Designing a minibinder against a bacterial PBP domain protein

The target is a PBP domain-containing protein from Gammaproteobacteria. Its binding site spans short helices and loops, where arginine and lysine side chains lie among aromatic and other hydrophobic ones. The starting binder has 70 residues and meets this site with two helices. All structures and binding effects described here are computed, not measured.

Target sequence: MNIKFAVAGFALWACSAFATEVVTHPAVAMDQLTVTQLRAIYSMRQQNWPDGTTIRVFVLSAKNPIHQSFAKEKLQMFPYQLDRIWQKITYSGLGSAPVVLASEQQMREVVANTEGAIGYIENSDELSKLKVIHVTQ

Starting binder: DSEEELEEFYDFLEEFFNKYQKREFELYKEAEDAGDEDLEDRIEKEMDEKMDRAFEEFLEKLRRRRRRRQ

In silico complex, binder last:
């Protein structure tokens, strides 16, 4: 009787079902970003990709669990910290908050069809029109 | 000069995050992993208050500078 323990390895992947992936439009020529770089993008400080293409930043509602997971896991920030930053740059008149989308489905569609776009999704098998960005350290 | 003030704001943010964010956020993640919701809430509240005080101090510095130039 042979022991069947393959389930344990698969369970690790299942426990990450709410893991958030950072995604861009496929034409964005970046494969990875550091946490510091991602914060600069999402605080709206960095406005262009290295090739000069304008960064188009998209988010979900602050109440959306995918947004909360993205902020904590990928930015290592509390969602209210982002709201505070966006309020301050908007109040100054020099910048704008990111565009808020209604759903993860809309996020997938908008990011796939907008040059320079960056967003996030819940991990899934359906990534054919998106580019996943690896967030390091 | 509003553009200079925005750049100062981003420099202030970077300094704030470098000084506090990693340590406090690691404590938050440990509380979350332990399921200690009261501690999660306290850490978040303390960071919110700290950030709010730091923002107000930064903004007051800018307001004083503007008044002196008038």
């Amino acid at each position: 009787m042979n022991i069947k323990f393959a389930v344990a390895g698969f369970a690790l992947w299942a426990c990450s079902a709410f893991a958030t992936e950072v995604v861009t439009h496929p034409a964005v020529a970046m494969d990875q970003l550091t946490v510091t770089q991602l914060r600069a993008i999402y605080s709206m400080r960095q406005q262009n990709w290295p090739d000069g293409t304008t960064i188009r930043v998209f988010v979900l509602s602050a109440k959306n669990p995918i947004h909360q997971s993205f902020a904590k896991e990928k930015l290592q920030m509390f969602p209210y910290q982002l709201d505070r930053i966006w309020q301050k740059i908007t109040y100054s008149g020099l910048g704008s908050a990111p565009v808020v989308l209604a759903s993860e489905q809309q996020m997938r569609e908008v990011v796939a069809n907008t040059e320079g776009a960056i967003g996030y999704i819940e991990n899934s098998d359906e990534l054919s029109k998106l580019k996943v960005i690896h967030v390091t350290q | 000069d509003s553009e200079e003030e925005l750049e100062e704001f981003y420099d202030f943010l970077e300094e704030f995050f470098n000084k506090y964010q990693k340590r406090e956020f690691e404590l938050y993640k440990e509380a979350e992993d332990a399921g200690d919701e009261d501690l999660e809430d306290r850490i978040e509240k303390e960071m919110d208050e700290k950030m709010d005080r730091a923002f107000e101090e930064f903004l007051e510095k800018l307001r004083r500078r503007r008044r002196r130039r008038q």

Each trial makes one or more replacements in the template, the best design so far, and is compared with it. Residues belong to the binder unless marked as the target's.

In the first helix, F25 lies against the target's K72, Q76, M77 and F78. In the second, E44 meets target F78 and Y80, and M51 meets target Q81. True or false: F25W+E44D+M51R is predicted to favor binding? False, it strongly disfavors it. No reliable bound structure emerges, so contacts cannot explain the loss or single out a replacement.

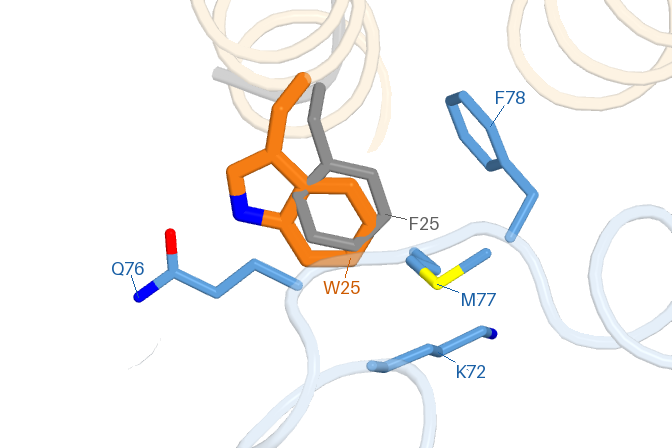
F25W beside target K72, Q76, M77 and F78, with the old side chain gray, the new one orange and target residues blue. The close-ups each come from a single predicted structure, whose polar contacts are dashed; only those that persist from model to model count as bonds in the text.

Q21 hydrogen-bonds to the target's Q81 and the backbone of its Q76. After Q21I, does predicted binding go down? Yes, it does. Isoleucine only grazes those residues and cannot make either bond. A branched, nonpolar side chain probably fits this polar spot poorly.

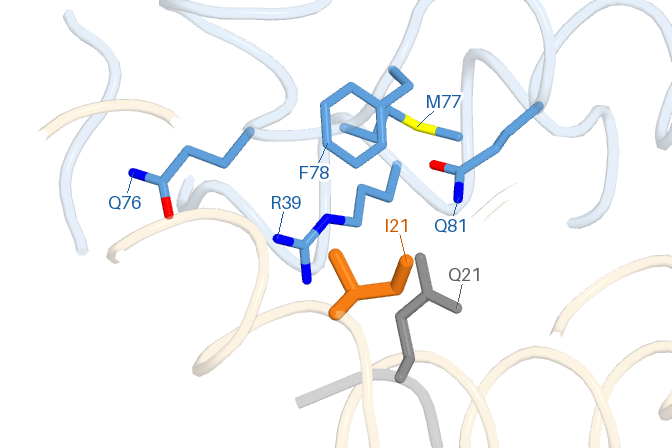
Q21I with target R39, Q76, M77, F78 and Q81.

F17 rests on target M77 and I85, while E44 has a backbone hydrogen bond with target Y80. Does F17Q+E44W weaken or strengthen the modelled grip? It weakens it. W44 still lies on target F78 and Y80, but without that bond, and Q17 hardly reaches the old partners of F17. Lost hydrophobic packing is one plausible cause.

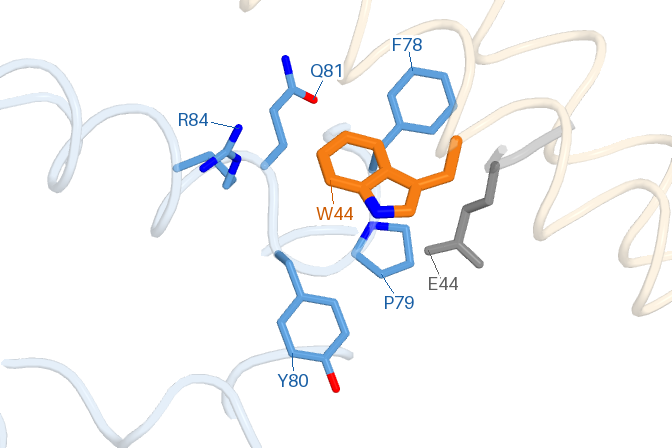
E44W with target F78, P79, Y80, Q81 and R84.

L6 touches target L94, Y28 contacts target F78 and hydrogen-bonds to target K72, and E32 has no steady partner. Assume L6I+Y28N+E32A is introduced: is binding predicted to drop? Yes, it drops. I6 keeps its contact and A32 makes none, while N28 loses target K72, which pairs with E40 instead. The contacts do not settle which replacement costs most.

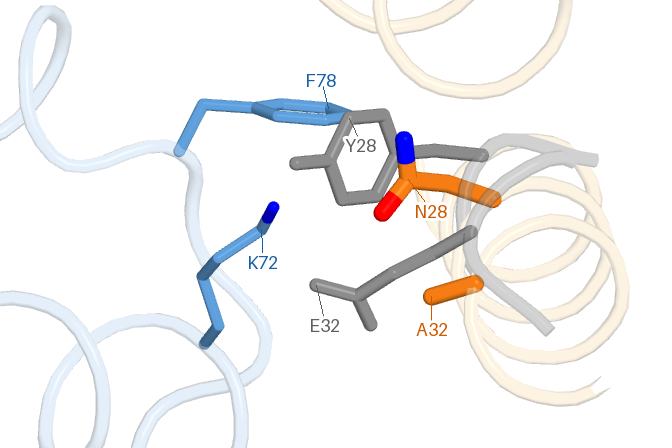
Y28N+E32A near target K72 and F78.

Y10 sits against target S43, R45 and I89, hydrogen-bonding to the S43 backbone, and Q21 bonds to target Q76 and Q81. If the binder carries Y10D+Q21G, is stronger binding expected? No, much weaker. D10 forms a salt bridge with target R45, but E7 and D11 lose theirs, G21 holds nothing, and the binder shifts. Disturbing two separate anchors at once may be too much.

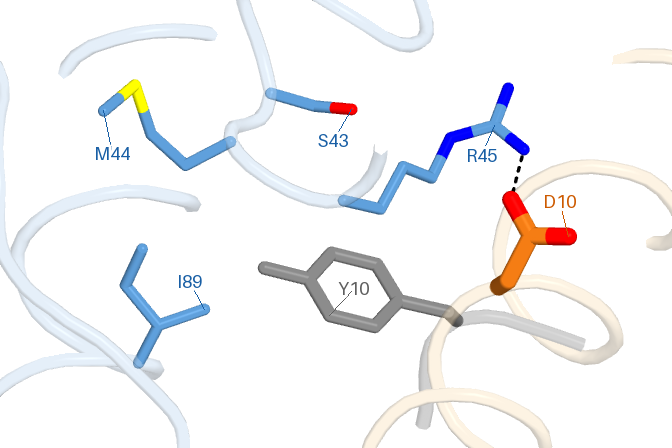
Y10D with target S43, M44, R45 and I89.

F25 covers the target's K72, Q76, M77 and F78, and F55 lies on its R84 and K88. True or false: F25M+F55Y favors binding in the model? True, and this becomes the template. M25 keeps the same partners, Y55 keeps target K88, and F17 now also reaches target R39. Methionine may settle more easily than a ring, though neither replacement is tested alone.

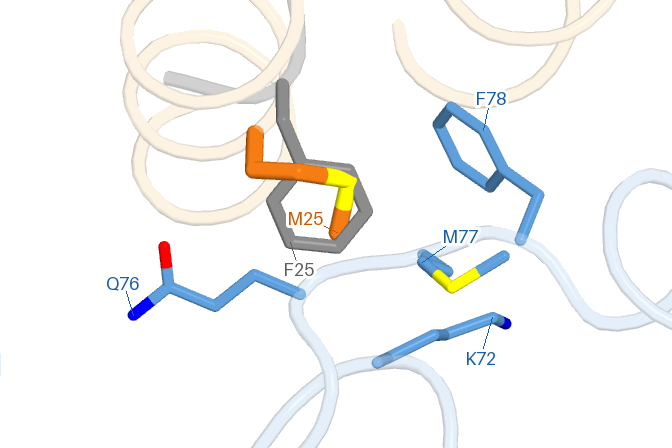
F25M with target K72, Q76, M77 and F78.

D48 forms a salt bridge with target R84 and touches target Y80, with a backbone hydrogen bond to it. After D48N, does predicted binding fall? No, it rises, and N48 is carried forward. Asparagine keeps only the packing on target Y80, but D52 gains a hydrogen bond to that tyrosine and E44 pairs with target K72. Removing one charge from an acidic stretch may let its neighbors find better partners.

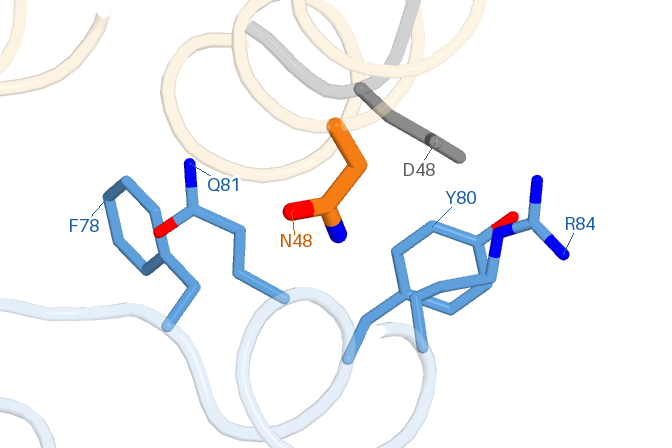
D48N with target F78, Y80, Q81 and R84.

L6 rests on target L94, and E7 pairs with target R45. Does L6Q+E7M loosen or tighten the predicted grip? It loosens it greatly. Q6 adds a hydrogen bond to the backbone of target L94, but M7 finds no partner, and the salt bridge of E14 moves from target R45 to R39. A polar side chain may suit the leucine contact poorly, although the pair cannot be separated.

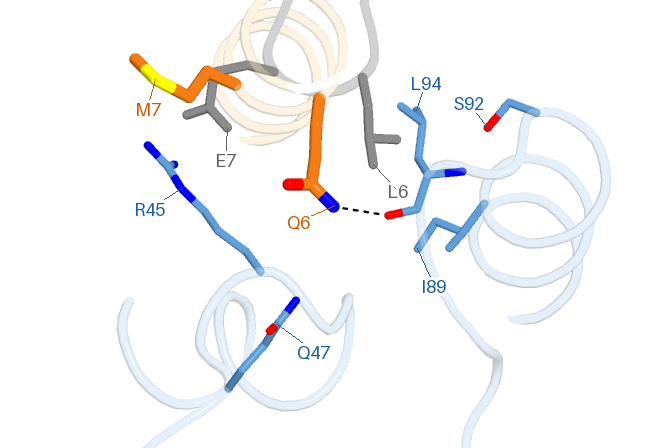
L6Q+E7M with target R45, Q47, I89, S92 and L94.

E7 pairs with target R45, Q21 bonds to target Q76 and Q81, and R69 has no lasting target contact. Assume E7R+Q21G+R69N is introduced: is binding predicted to drop? No, it stays about level, and the template is kept. R7 and G21 only brush the target, and N69 stays free. The bonds at 7 and 21 therefore seem dispensable here, suggesting that the cost of Q21I lies partly in isoleucine itself.

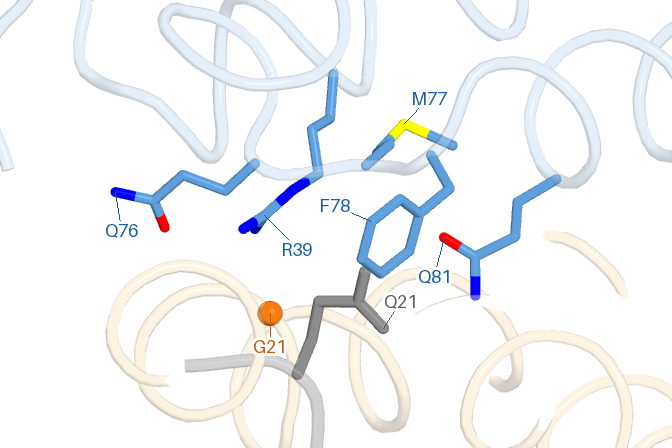
Q21G with target R39, Q76, M77, F78 and Q81.

Y28 lies on target K72 and F78, hydrogen-bonding to the lysine, while I43 grazes that same F78. If the binder carries Y28F+I43R, is stronger binding expected? No, it stays about the same. F28 keeps both packing contacts and R43 makes none, so the tyrosine hydroxyl appears to add little.

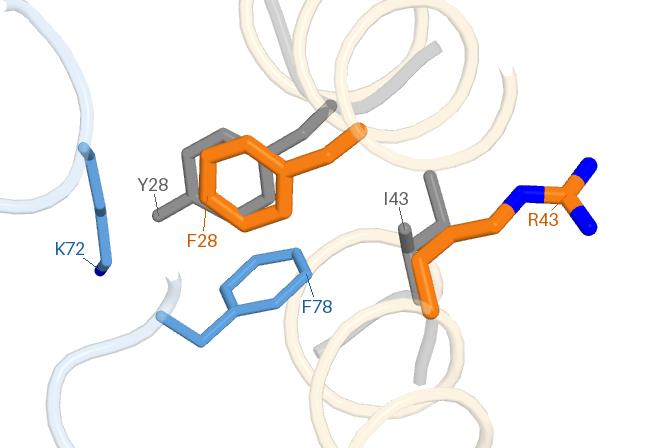
Y28F+I43R near target K72 and F78.

M51 touches target Q81, while K29 and L59 make no steady contact. True or false: K29F+M51F+L59F is predicted to favor binding? True, and all three enter the template. F29 lies on target K72 and E73, F51 on target Q81 and R84, and F59 on target K88. E56 also pairs with target R84, and E14 switches from target R45 to R39. The rings probably enlarge the interface by covering the hydrocarbon stems of long polar side chains.

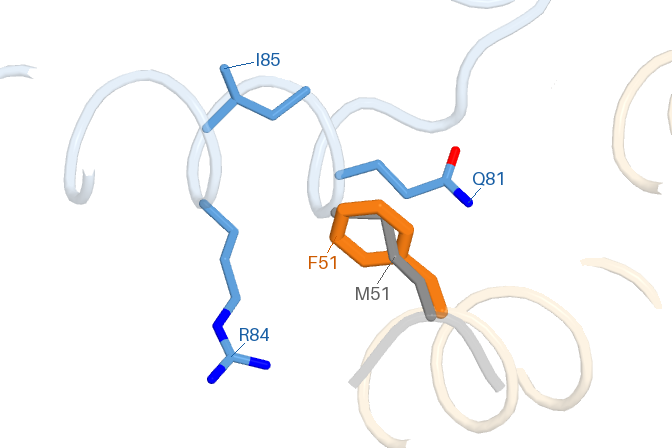
M51F with target Q81, R84 and I85.

D11 pairs with target R45, F17 contacts target R39, M77 and I85, and E44 pairs with target K72 while touching target F78. After D11E+F17Q+E44L, does computed binding go down? Yes, sharply. E11 and L44 make neither salt bridge, and Q17 scarcely touches the target. Glutamine at 17 again accompanies a loss, but position 44 changes both times too.

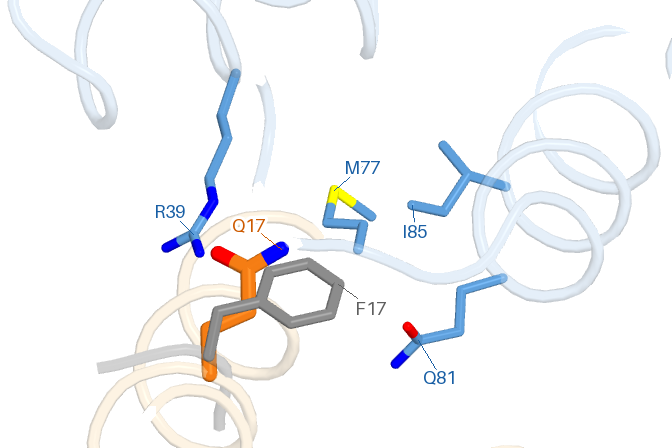
F17Q with target R39, M77, Q81 and I85.

Y10 contacts target S43 and R45, E14 pairs with target R39, and F17 spans target R39, M77 and I85. Does Y10K+E14N+F17V weaken or strengthen the modelled grip? Neither, it is essentially unchanged. K10 meets target A40 and R45, N14 hydrogen-bonds to target R39, and V17 rests on target R39 and Q76. Unlike glutamine, valine keeps some packing, so a smaller hydrophobic residue may suffice.

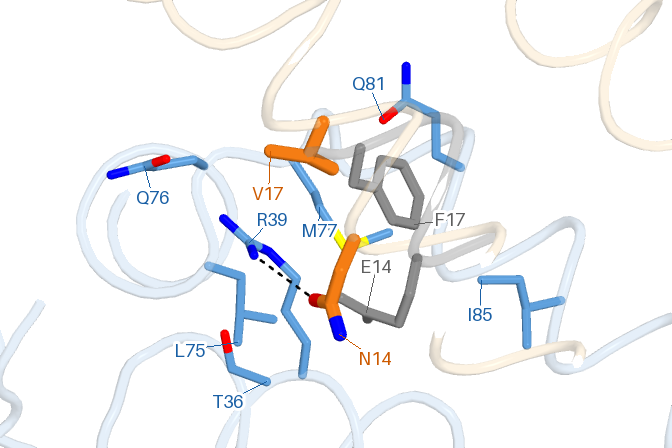
F17V+E14N with target T36, R39, Q76, M77 and I85.

Y10 bonds to the backbone of target S43, D11 pairs with target R45, and Y55 now lies on target R84. Assume Y10D+D11R+Y55L is introduced: is binding predicted to drop? No, it holds roughly level. D10 takes over the salt bridge, R11 has no partner, and L55 touches target R84 and K88. Aspartate at 10 is thus tolerable in this setting, perhaps because it is no longer beside an acid at 11.

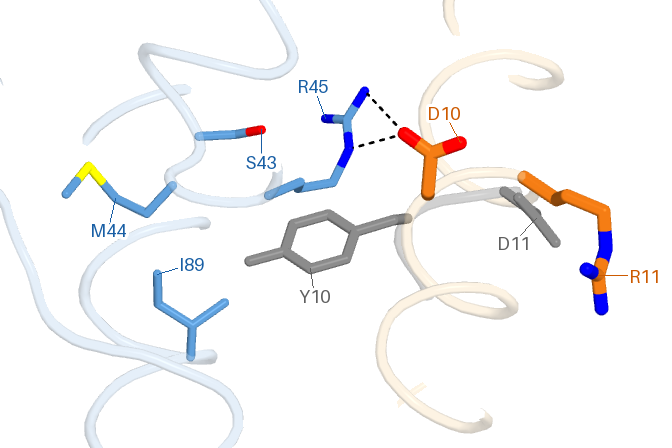
Y10D+D11R with target S43, M44, R45 and I89.

Y10 sits on target S43 and R45, K22 skims target Q76 and Q137, and N48 touches target Y80. If the binder carries Y10E+K22Y+N48T, is stronger binding expected? No, far weaker. E10 pairs with target R45 while E7 and D11 let go, Y22 hydrogen-bonds to target R39, and T48 stays on target Y80. Crowded acids may again be responsible, or threonine, which helices disfavor.

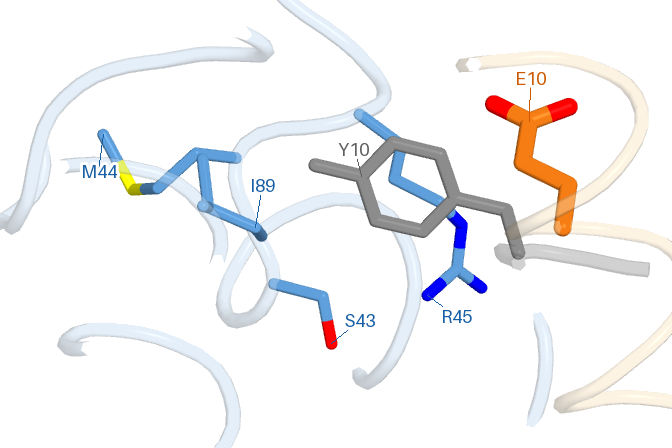
Y10E with target S43, M44, R45 and I89.

E3 just reaches target L94, K22 skims target Q76 and Q137, and Y28 holds target K72 and F78. True or false: E3Q+K22R+Y28S favors binding in the model? False, binding is about unchanged. Q3 and R22 contribute little contact, and S28 keeps only target F78. The ring at 28 seems optional here, possibly because F29 also covers target K72.

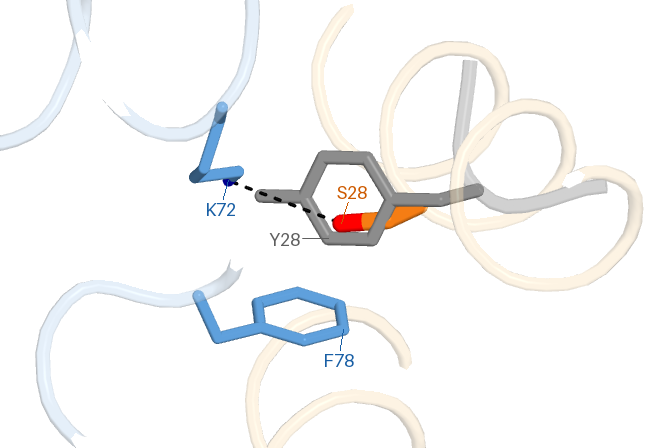
Y28S with target K72 and F78.

M25 lies against target K72, Q76 and F78. After M25I, does predicted binding decline? No, it stays about level. Isoleucine keeps the same partners, suggesting that either medium-sized hydrophobic side chain fills this space.

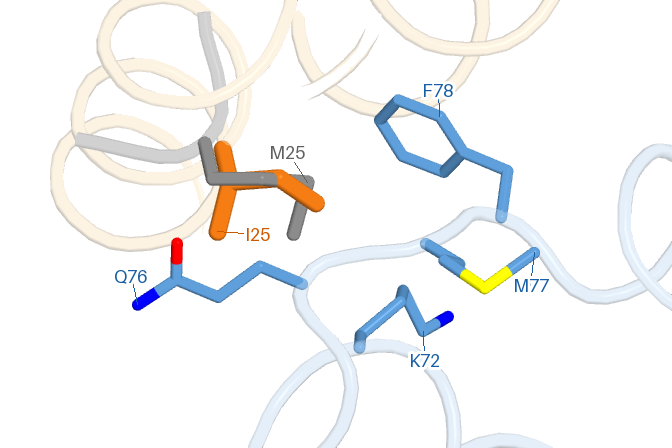
M25I with target K72, Q76, M77 and F78.

F29 covers target K72 and E73. Does F29A weaken or strengthen the predicted grip? It weakens it greatly. Alanine loses both contacts and touches target F78 instead, and E14 loses its salt bridge with target R39. This lone replacement shows that the template depends on F29, probably for the broad surface of its ring.

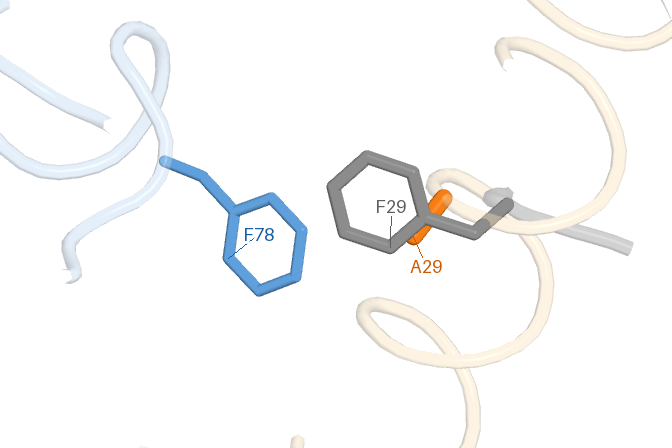
F29A near target F78, with the old binder laid onto the new pose.

D1 grazes target L94, E7 pairs with target R45, and F9 rests on target I85 and K88. Assume D1A+E7G+F9H is introduced: is binding predicted to drop? No, it stays about the same. A1 and H9 meet target L94, and E3 pairs with target R45 as E7 and D11 cease to. This end of the helix seems able to trade contacts.

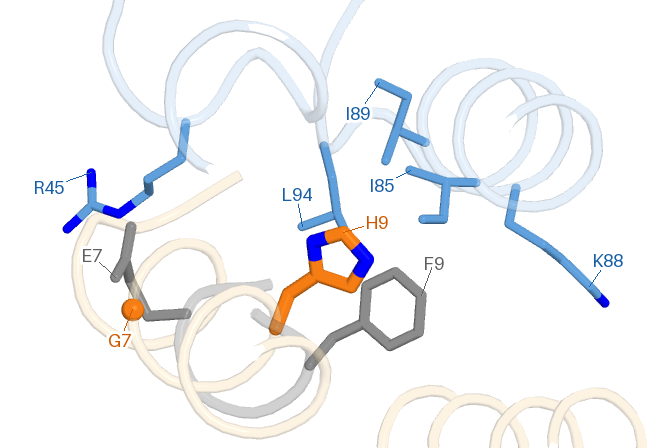
F9H+E7G with target R45, I85, K88, I89 and L94.

The best design overall carries F25M+K29F+D48N+M51F+F55Y+L59F. Its predicted binding is far better than that of the starting binder, and its interface is modelled with confidence.

Final binder: DSEEELEEFYDFLEEFFNKYQKREMELYFEAEDAGDEDLEDRIEKEMNEKFDRAYEEFFEKLRRRRRRRQ

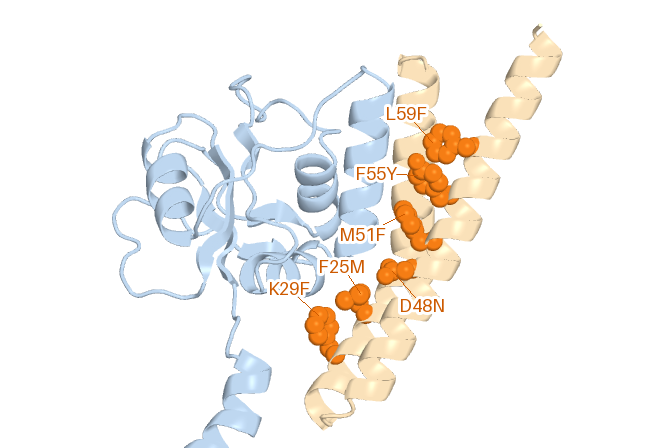
The final complex, with the target pale blue, the binder pale orange and side chains that differ from the start as orange spheres.

The predictions favor hydrophobic cover across this site. The clearest case is phenylalanine at 29, over target K72 and E73. Methionine or isoleucine suits 25, beside target F78, and a hydrophobic residue appears to suit 17. Rings at 51, 55 and 59 line target Q81, R84 and K88, though their separate contributions are untested and leucine is tolerated at 55. Asparagine is preferred to aspartate at 48, by target Y80, while acids at 44, 52 and 56 supply salt bridges to target K72 and R84.

The predictions argue against alanine at 29 and isoleucine at 21. Less certainly, because other replacements accompany them, they disfavor glutamine at 6 or 17, replacing E44, and an acid at 10 alongside E7 and D11. Positions 7 and 28 can each give up their polar bond in some designs, and a new salt bridge or hydrogen bond is no guarantee of better predicted binding.